The surface this binder covered was a helical face of the CHM4C protein, rich in glutamate and aspartate, with serines and hydrophobic side chains among the acids. The binder was a nanobody of 114 residues. Everything said here about structures and binding comes from computational prediction rather than measurement.

The target sequence: MSKISRFFKGGGSAASKGRGGPSPQEALARLRETEEMLSKKQEYLETRIERELLLARQHGTKNKRAALQALKRKKRYEKQLSQIDGTLSTIEFQREALENSHTNTEVLKNMGYAAQAMKKVHENM

The starting nanobody: QVQLVETGGGLVQPGGSLRLSCTASGFTFSLRYMTWYRQAPGKQRELVAVISSDSSIINYTDSVRGRFTISRDNTKNMVYLQMNSLKPEDTAVYYCNVNRNTSWGQGTQVTVSS

Here is the predicted structure of the unmutated complex.
Amino acid sequence: MSKISRFFKGGGSAASKGRGGPSPQEALARLRETEEMLSKKQEYLETRIERELLLARQHGTKNKRAALQALKRKKRYEKQLSQIDGTLSTIEFQREALENSHTNTEVLKNMGYAAQAMKKVHENM
Amino acid sequence: QVQLVETGGGLVQPGGSLRLSCTASGFTFSLRYMTWYRQAPGKQRELVAVISSDSSIINYTDSVRGRFTISRDNTKNMVYLQMNSLKPEDTAVYYCNVNRNTSWGQGTQVTVSS
Repeated sequence: MSKISRFFKGGGSAASKGRGGPSPQEALARLRETEEMLSKKQEYLETRIERELLLARQHGTKNKRAALQALKRKKRYEKQLSQIDGTLSTIEFQREALENSHTNTEVLKNMGYAAQAMKKVHENM
Repeated sequence: QVQLVETGGGLVQPGGSLRLSCTASGFTFSLRYMTWYRQAPGKQRELVAVISSDSSIINYTDSVRGRFTISRDNTKNMVYLQMNSLKPEDTAVYYCNVNRNTSWGQGTQVTVSS
């Protein structure tokens, strides 16, 4: 289990009494891991989108069914790409806030709430 | 292949307004979030504002919230930044970009000085 999952799900339990969550350094490390993972997924999706477009063009009018299926897959990948864009933008704002270090506790709380809100929005799309 | 062209900067007095424009190409603009950044002399580039593909999600860095408004026109592949109540600390080169793109446009200089 990656540290990213624990970060986004929050500290949970009665930890709110004694320990409010990860240190700023731990939080930044978890954000960087999440960004790297999502960036790799986006890179994969971009490659697949390009490949599906090429397949659709290769099939063209010679095999309209195959071309349409390639375009359907491209559309599904594009939707996933857009959902990842939203998550990456949210993480970028959270990371910059943590780097400015005005109040580490408030930043860590907001990271948990923002991650849940973005996940909920993407799941309901 | 991604190309980003920023325009609309200039010299303005404190309290003034400017509207920046960004024309984007080389990717499917209507599917992507767009972000404005700025870089003051001697400082690292920082986030200013982000807008989702359909404009339903918008966020700002705290220092510009309430003064700047990001918007977009997907039919023209353009993103905008309306800047009101400008302050000297807003002086910077402003850039637009899209997630994961490491190529930057030339930017547009905004100078707020009396």

Residues are numbered sequentially along each chain, without an antibody numbering scheme. Each variant was made from the best design so far, which we will call the baseline.

## Variant 1: Y33E+S53G

We began in the binder's CDR1, where Tyr33 lay against the target's Asp85, Gly86 and Ser89, its backbone hydrogen-bonded to Asp85. In CDR2, Ser53 only grazed the target's Ser82. For Y33E+S53G, the prediction was weaker binding than the baseline.

The nanobody shifted, and although Gly53 found a backbone hydrogen bond to Asp85, the new Glu33 sat near the target's Glu92. Repulsion between those acids probably contributed.

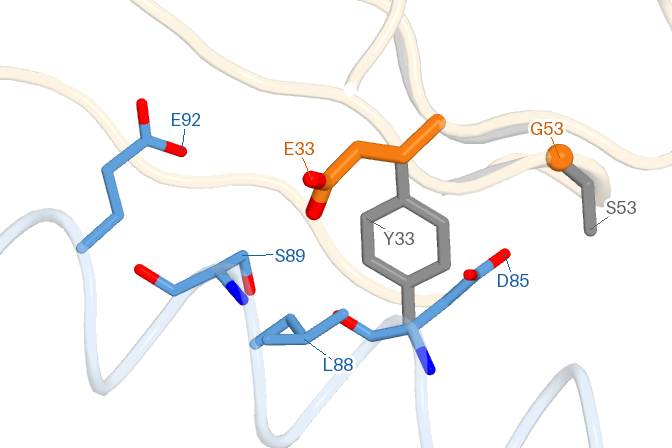
Y33E+S53G near target Asp85, Ser89 and Glu92, with the old binder laid onto the new pose, old side chains gray, new ones orange and target residues blue. Dashes in these pictures mark polar contacts in a single prediction; the text follows the consensus of the predictions, so the two can differ.

## Variant 2: R32Y+Y33L

Next to Tyr33, the binder's Arg32 formed salt bridges with the target's Glu46 and Asp85 and leaned on Leu81. With R32Y+Y33L installed, the nanobody was predicted to be a far inferior binder.

No reliable pose emerged. Tyrosine cannot supply arginine's positive charge, a plausible cost on this acidic face, though the ring at 33 was removed too.

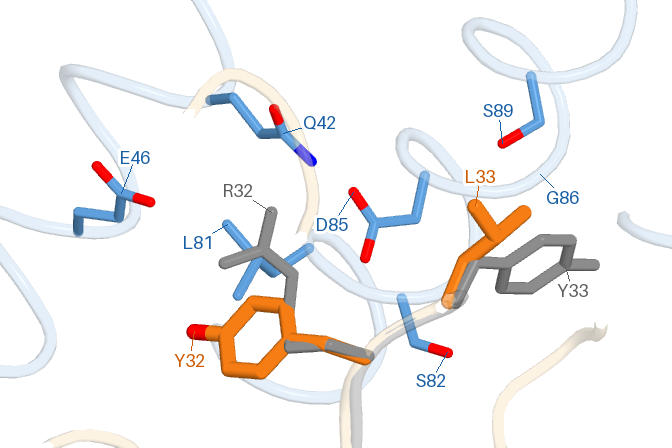
R32Y+Y33L laid onto the baseline pose, near target Glu46, Leu81 and Asp85.

## Variant 3: N59G+N99S

The binder's Asn59, in CDR2, rested on the target's Phe93, while Asn99, in CDR3, hydrogen-bonded to Asp85 and Ser89. When N59G+N99S shortened both, the computed outcome was a decline.

The binder could not be placed with confidence, so we can only suppose that the smaller residues covered too little of the helix.

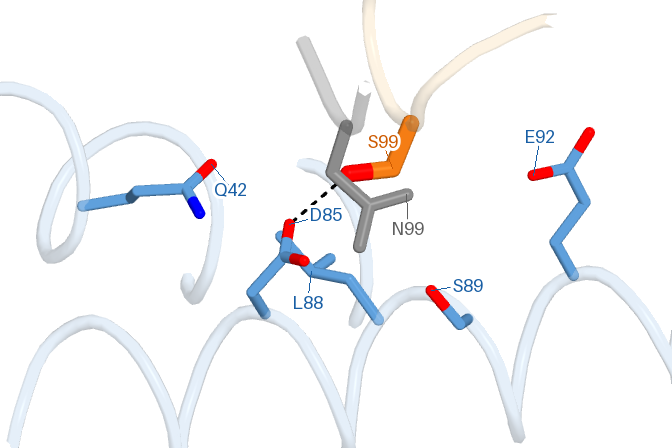
N99S with target Asp85, Leu88, Ser89 and Glu92.

## Variant 4: R32S+N99D

This pair replaced the binder's Arg32 and Asn99, both of which touched the target's Asp85. Predicted binding for R32S+N99D was greatly weakened relative to the baseline.

The pose was again uncertain. Removing a positive charge and adding a negative one beside the same aspartate probably turned attraction into repulsion.

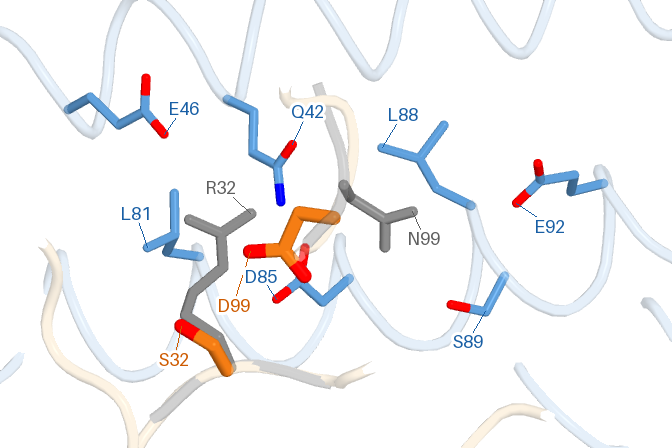
R32S+N99D laid onto the baseline pose, near target Glu46, Asp85 and Ser89.

## Variant 5: L31F+V50I+N99S

In the binder, Leu31 touched the target's Glu78 and made a backbone hydrogen bond to Ser82, Val50 met Phe93, and Asn99 held Asp85 and Ser89. Carrying L31F+V50I+N99S, the nanobody was expected to be a poorer binder.

There was no trustworthy pose to explain why. Serine at 99 had now appeared twice in a decline, but never alone.

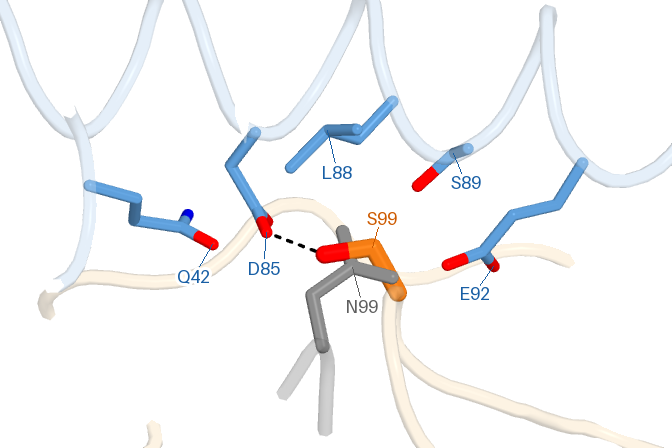
N99S beside target Gln42, Asp85 and Ser89.

## Variant 6: R32S+Y33R

Here the binder's arginine moved one place along, from 32, where it bridged the target's Glu46 and Asp85, to 33, where tyrosine had covered Gly86 and Ser89. The modelled result of R32S+Y33R was a decline in binding.

In a shifted pose, Arg33 formed a salt bridge with the target's Glu92, while Ser32 hardly reached Glu46 or Asp85. Where the charge sat apparently mattered, since the pair had kept its net charge.

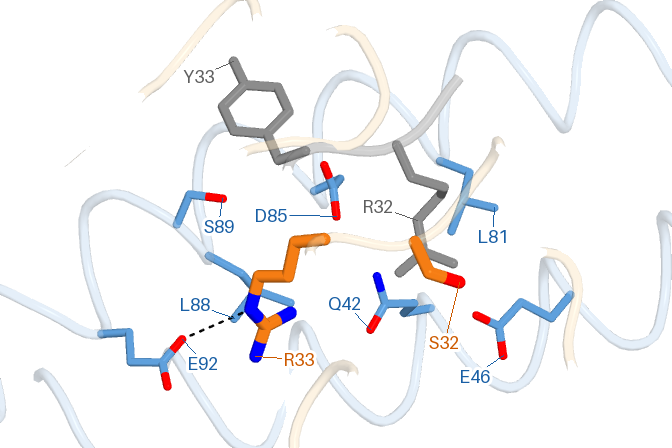
R32S+Y33R with target Glu46, Asp85 and Glu92.

## Variant 7: Y33P+R100K

The binder's Arg100, in CDR3, lay along the target's Ser39, Gln42 and Glu43 and paired with Glu46. It was changed together with Tyr33, the ring over Asp85. For Y33P+R100K, predicted binding fell below the baseline.

No dependable pose was found. Lysine keeps the charge, whereas proline removes the ring and the backbone NH, making Y33P the likelier cause.

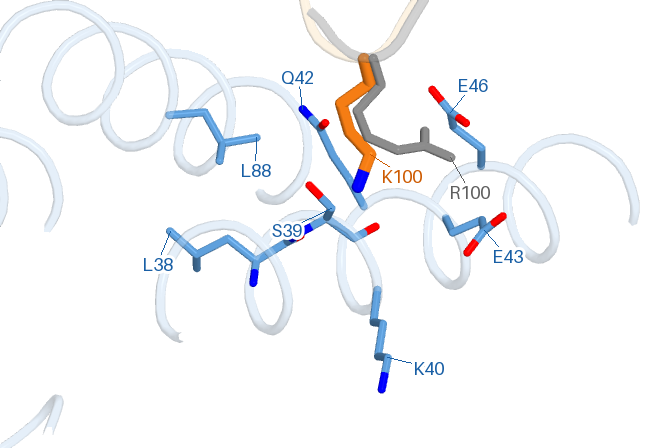
R100K laid onto the baseline pose, near target Ser39, Gln42, Glu43 and Glu46.

## Variant 8: Y33Q+R100T

The same binder positions, Tyr33 on the target's Asp85 and Arg100 by its Glu46, now received neutral polar residues. With Y33Q+R100T in place, the model pointed to an inferior binder.

The pose moved. Gln33 hydrogen-bonded to the target's Glu92 but lost the backbone bond to Asp85, and Thr100 only brushed Ser39. Either substitution might have been responsible.

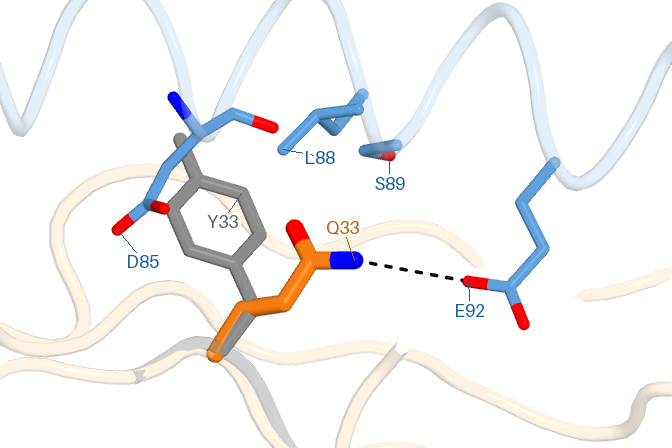
Y33Q near target Asp85 and Glu92, with the old binder laid onto the new pose.

## Variant 9: S53V+N99S

The binder's Ser53 sat at the margin, by the target's Ser82, while Asn99 bonded to Ser89 and to the side chain and backbone of Asp85. The predicted effect of S53V+N99S was a decline.

Val53 stayed marginal, and Ser99 kept only a hydrogen bond to Asp85. The binder's Arg32 also lost touch with the target's Leu81. Serine was probably too short to fill the site at 99.

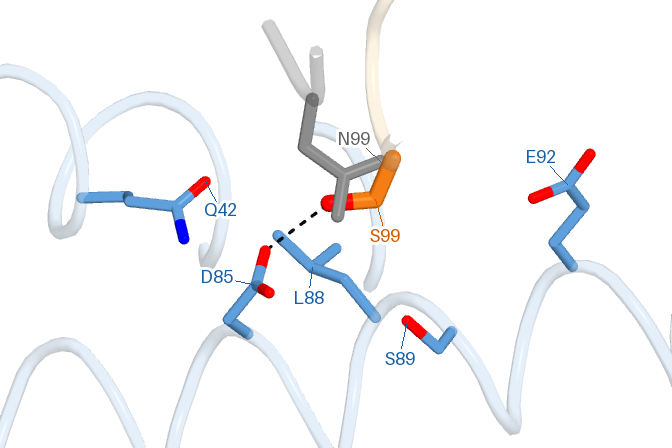
N99S with target Asp85, Leu88 and Ser89.

## Variant 10: N99M+R100T

This variant changed the CDR3 neighbors Asn99, bonded to the target's Asp85 and Ser89, and Arg100, paired with its Glu46. For N99M+R100T, predicted binding improved relative to the baseline.

Met99 gave up the hydrogen bonds but lay across Asp85, Ser89 and now Leu88, while Thr100 rested on Ser39. Methionine's long nonpolar chain probably suited that leucine, and the salt bridge from 100 appeared dispensable. Both substitutions entered the baseline.

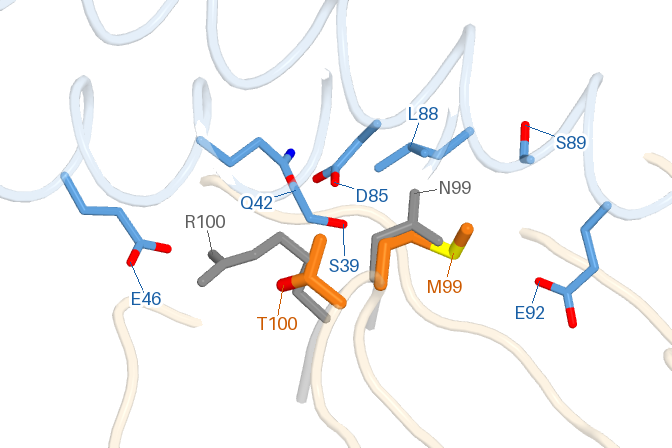
N99M+R100T with target Ser39, Asp85, Leu88 and Ser89.

## Variant 11: Y33T+S53G

In the new baseline, the binder's Tyr33 still covered the target's Asp85 and Gly86, and Ser53 still skimmed Ser82. With Y33T+S53G installed, the nanobody was computed to be an inferior binder.

Thr33 added a hydrogen bond to Asp85 and touched Ser89 but left Gly86, and Gly53 made little contact. The pose shifted, and the binder's Leu47 came off the target's Glu92. Polar contacts apparently could not replace the ring's broad fit.

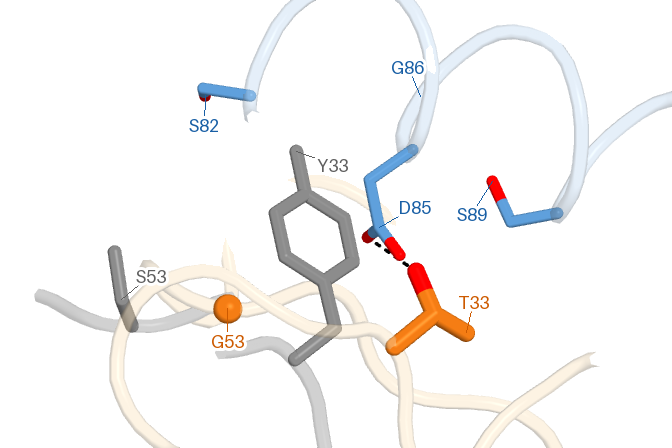
Y33T+S53G with target Ser82, Asp85, Gly86 and Ser89.

## Variant 12: R32K+Y33K+V50S

Along with the binder's Arg32 and Tyr33, which flanked the target's Asp85, this variant changed Val50, seated on Ser89 and Phe93. The expected outcome of R32K+Y33K+V50S was a steep decline.

The binder repositioned. Lys32 paired with the target's Glu46 but not Asp85, Lys33 paired with Glu92, and Ser50 hydrogen-bonded to Ser89 while leaving Phe93. Extra positive charge was not enough, perhaps because lysine lacks the broad guanidinium group that helps arginine span neighboring acids.

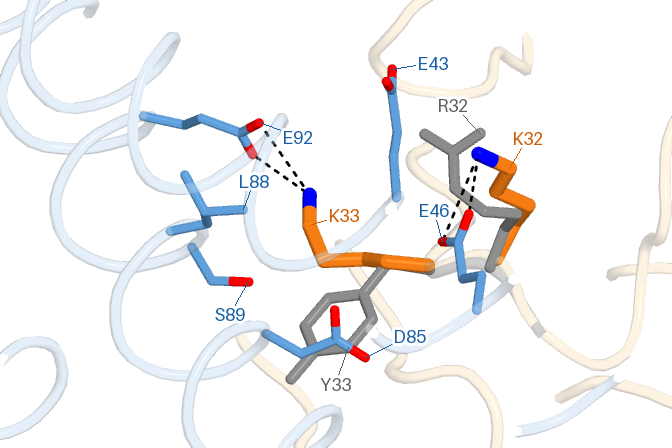
R32K+Y33K near target Glu46, Asp85 and Glu92, with the old binder laid onto the new pose.

## Variant 13: R32H+Y33F

Histidine replaced the binder's Arg32, between the target's Glu46 and Asp85, and phenylalanine replaced Tyr33, over Gly86. Predicted binding for R32H+Y33F was far weaker than the baseline.

The complex had no convincing pose. Since phenylalanine preserves the ring, suspicion fell mainly on histidine, which is shorter than arginine and mostly uncharged at neutral pH.

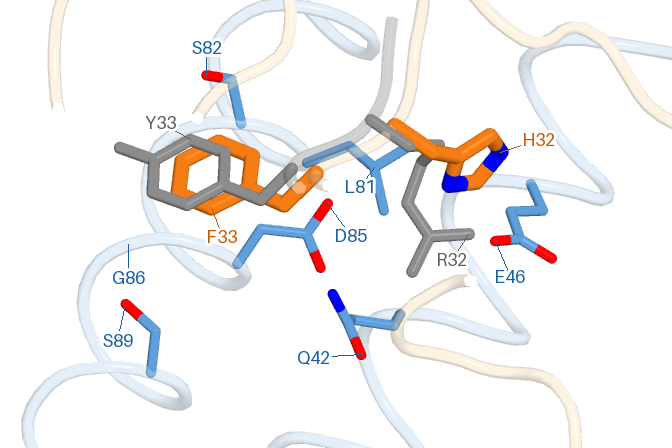
R32H+Y33F with target Glu46, Leu81, Asp85 and Gly86.

## Variant 14: M99Y+T100G

Back in CDR3, the binder's Met99 covered the target's Asp85, Leu88 and Ser89, and Thr100 touched Ser39. With M99Y+T100G installed, the nanobody was predicted to be a superior binder.

Tyr99 kept that coverage and added a hydrogen bond to the target's Glu92, while Gly100 lay lightly by Gln42. The added bond may have helped, or glycine may have let the loop settle. This pair was carried forward.

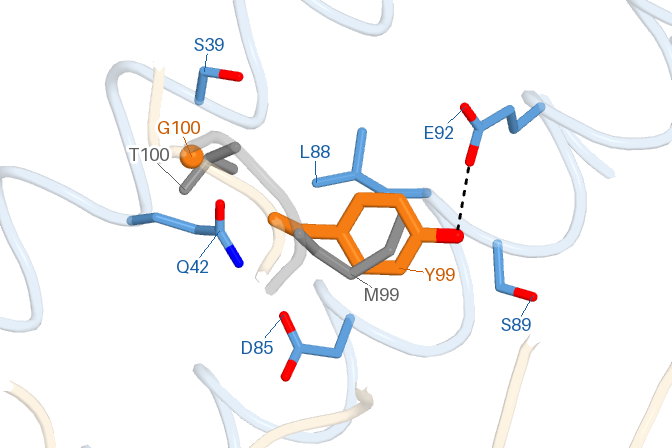
M99Y+T100G with target Gln42, Asp85, Leu88 and Glu92.

## Variant 15: L31I+Y99W

The binder's Leu31 rested on the target's Glu78, and Tyr99 stretched from Asp85 to Glu92. The computed outcome of L31I+Y99W was essentially no change.

Ile31 kept the Glu78 contact. Trp99 covered the same stretch and also bonded to Glu92, though the binder's Tyr37 no longer pressed against that glutamate. The site seemed to accept a larger ring without rewarding it, and the baseline stood.

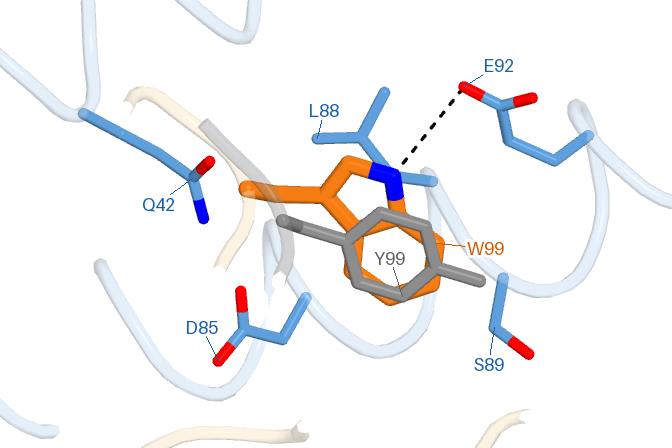
Y99W with target Asp85, Leu88, Ser89 and Glu92.

## Variant 16: Y33F+Y99T

The binder's Tyr33 and Tyr99 both touched the target's Asp85 and Ser89, with Tyr99 also reaching Leu88 and Glu92. For Y33F+Y99T, modelled binding weakened relative to the baseline.

Phe33 held on to Asp85 and Gly86, and Thr99 to Asp85 and Leu88, but neither reached Ser89, and the bond from 99 to Glu92 was gone. Reduced coverage of the helix was the likely cost.

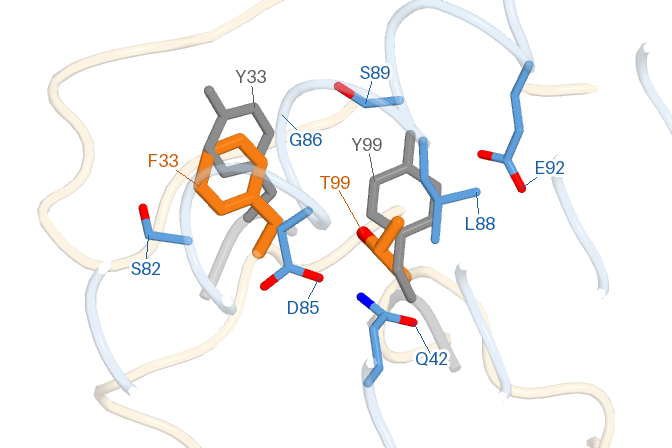
Y33F+Y99T with target Asp85, Leu88, Ser89 and Glu92.

## Variant 17: R32L+Y33R

Leucine took the place of the binder's Arg32, which touched the target's Glu46, Leu81 and Asp85, and arginine replaced Tyr33, over Gly86. Bearing R32L+Y33R, the nanobody was expected to be a much poorer binder.

Its placement was uncertain. Leucine might suit Leu81, but it cannot pair with acids, and arginine at 33 again seemed unable to compensate.

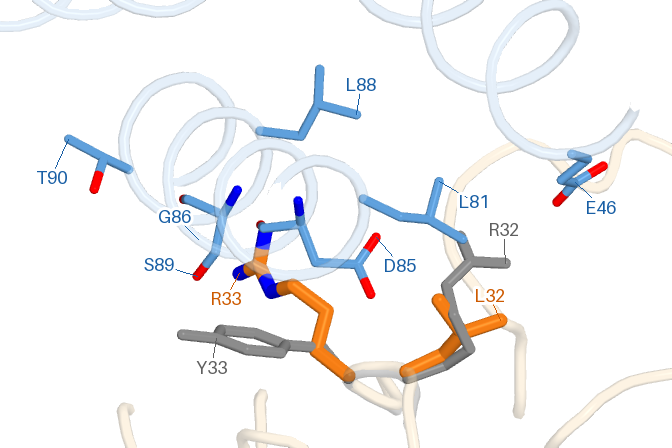
R32L+Y33R laid onto the baseline pose, near target Glu46, Leu81 and Asp85.

## Variant 18: L31I+T102S

The binder's Leu31 still met the target's Glu78, while Thr102, in CDR3, had no lasting contact with the target. The predicted outcome of L31I+T102S was an improvement.

Ile31 touched the same glutamate, and Ser102 also lacked a lasting contact, so the interface did not explain the gain. Both substitutions joined the baseline.

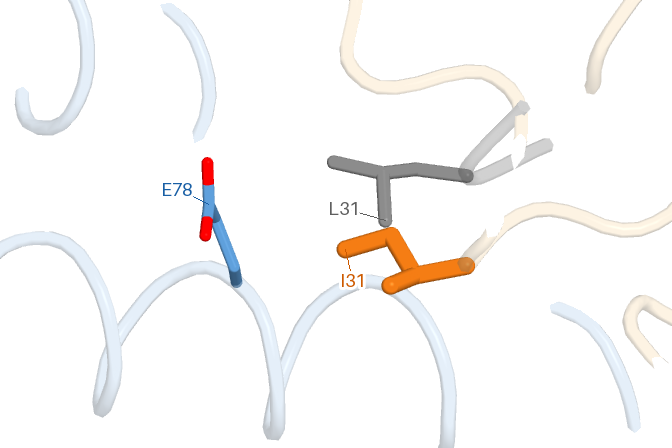
L31I beside target Glu78.

## Variant 19: T28F+Y99M+N101G

In the binder's CDR1, Thr28 hydrogen-bonded to the target's Glu78. In CDR3, Tyr99 spanned Asp85 to Glu92, and Asn101 had no steady partner. For T28F+Y99M+N101G, predicted binding improved relative to the baseline.

Phe28 traded its position's hydrogen bond for contact with Ile49 and Glu50 on another helical stretch of the target. Met99 covered Asp85, Leu88, Ser89 and Glu92, with a backbone hydrogen bond to Gln42. Gly101 still had no steady partner, but Gly100 moved its backbone bond from Gln42 to Ser39. New hydrophobic contact and a more pliable loop may both have contributed, and all three substitutions were kept.

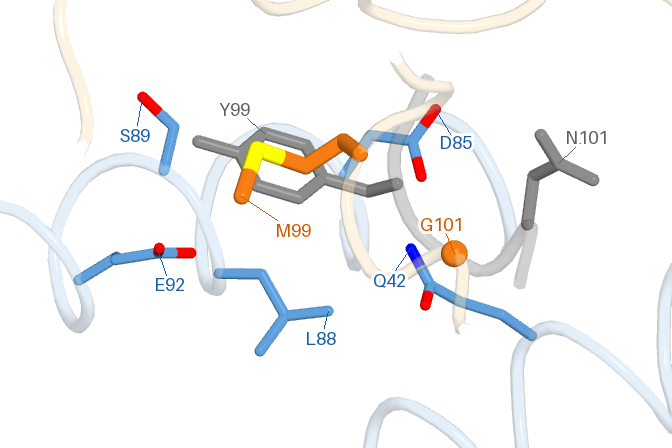
Y99M+N101G with target Gln42, Asp85, Leu88 and Glu92.

## The design and its target

Variant 19 was the best overall, with a confidently modelled interface and far better predicted binding than the start. It differed from the start by T28F+L31I+N99M+R100G+N101G+T102S.

Its sequence: QVQLVETGGGLVQPGGSLRLSCTASGFFFSIRYMTWYRQAPGKQRELVAVISSDSSIINYTDSVRGRFTISRDNTKNMVYLQMNSLKPEDTAVYYCNVMGGSSWGQGTQVTVSS

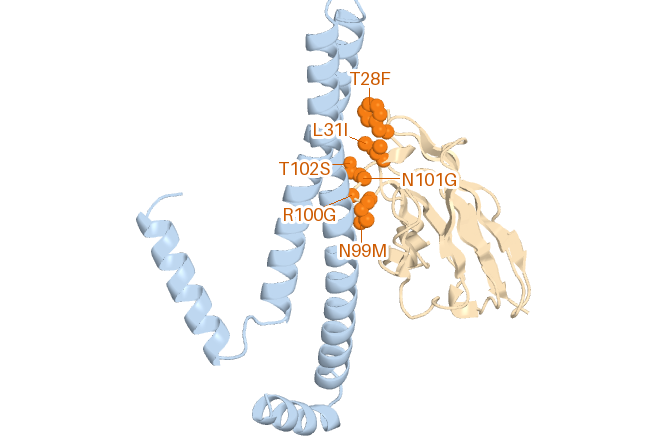
The whole final complex, with the target pale blue, the binder pale orange and side chains that differ from the start as orange spheres.

The predictions favored arginine at binder position 32, bridging the target's Glu46 and Asp85, and tyrosine at 33, lying over Asp85, Gly86 and Ser89. Every variant that replaced either fared worse, although none changed one alone. At 99 they favored a large, uncharged side chain, such as methionine or tyrosine, covering Leu88 and reaching toward Glu92.

Around that core, the best model had phenylalanine at 28 against the target's Ile49, isoleucine at 31 against Glu78, and small residues from 100 to 102. The binder's Tyr37, Leu47, Val50 and Asn59 continued to cover the target's Glu92 and Phe93.

The predictions argued against acids at 33 or 99, serine or threonine at 99, and moving the arginine from 32 to 33. Acidic as this face was, they favored one well-placed arginine surrounded by close aromatic and nonpolar packing over simply adding positive charge.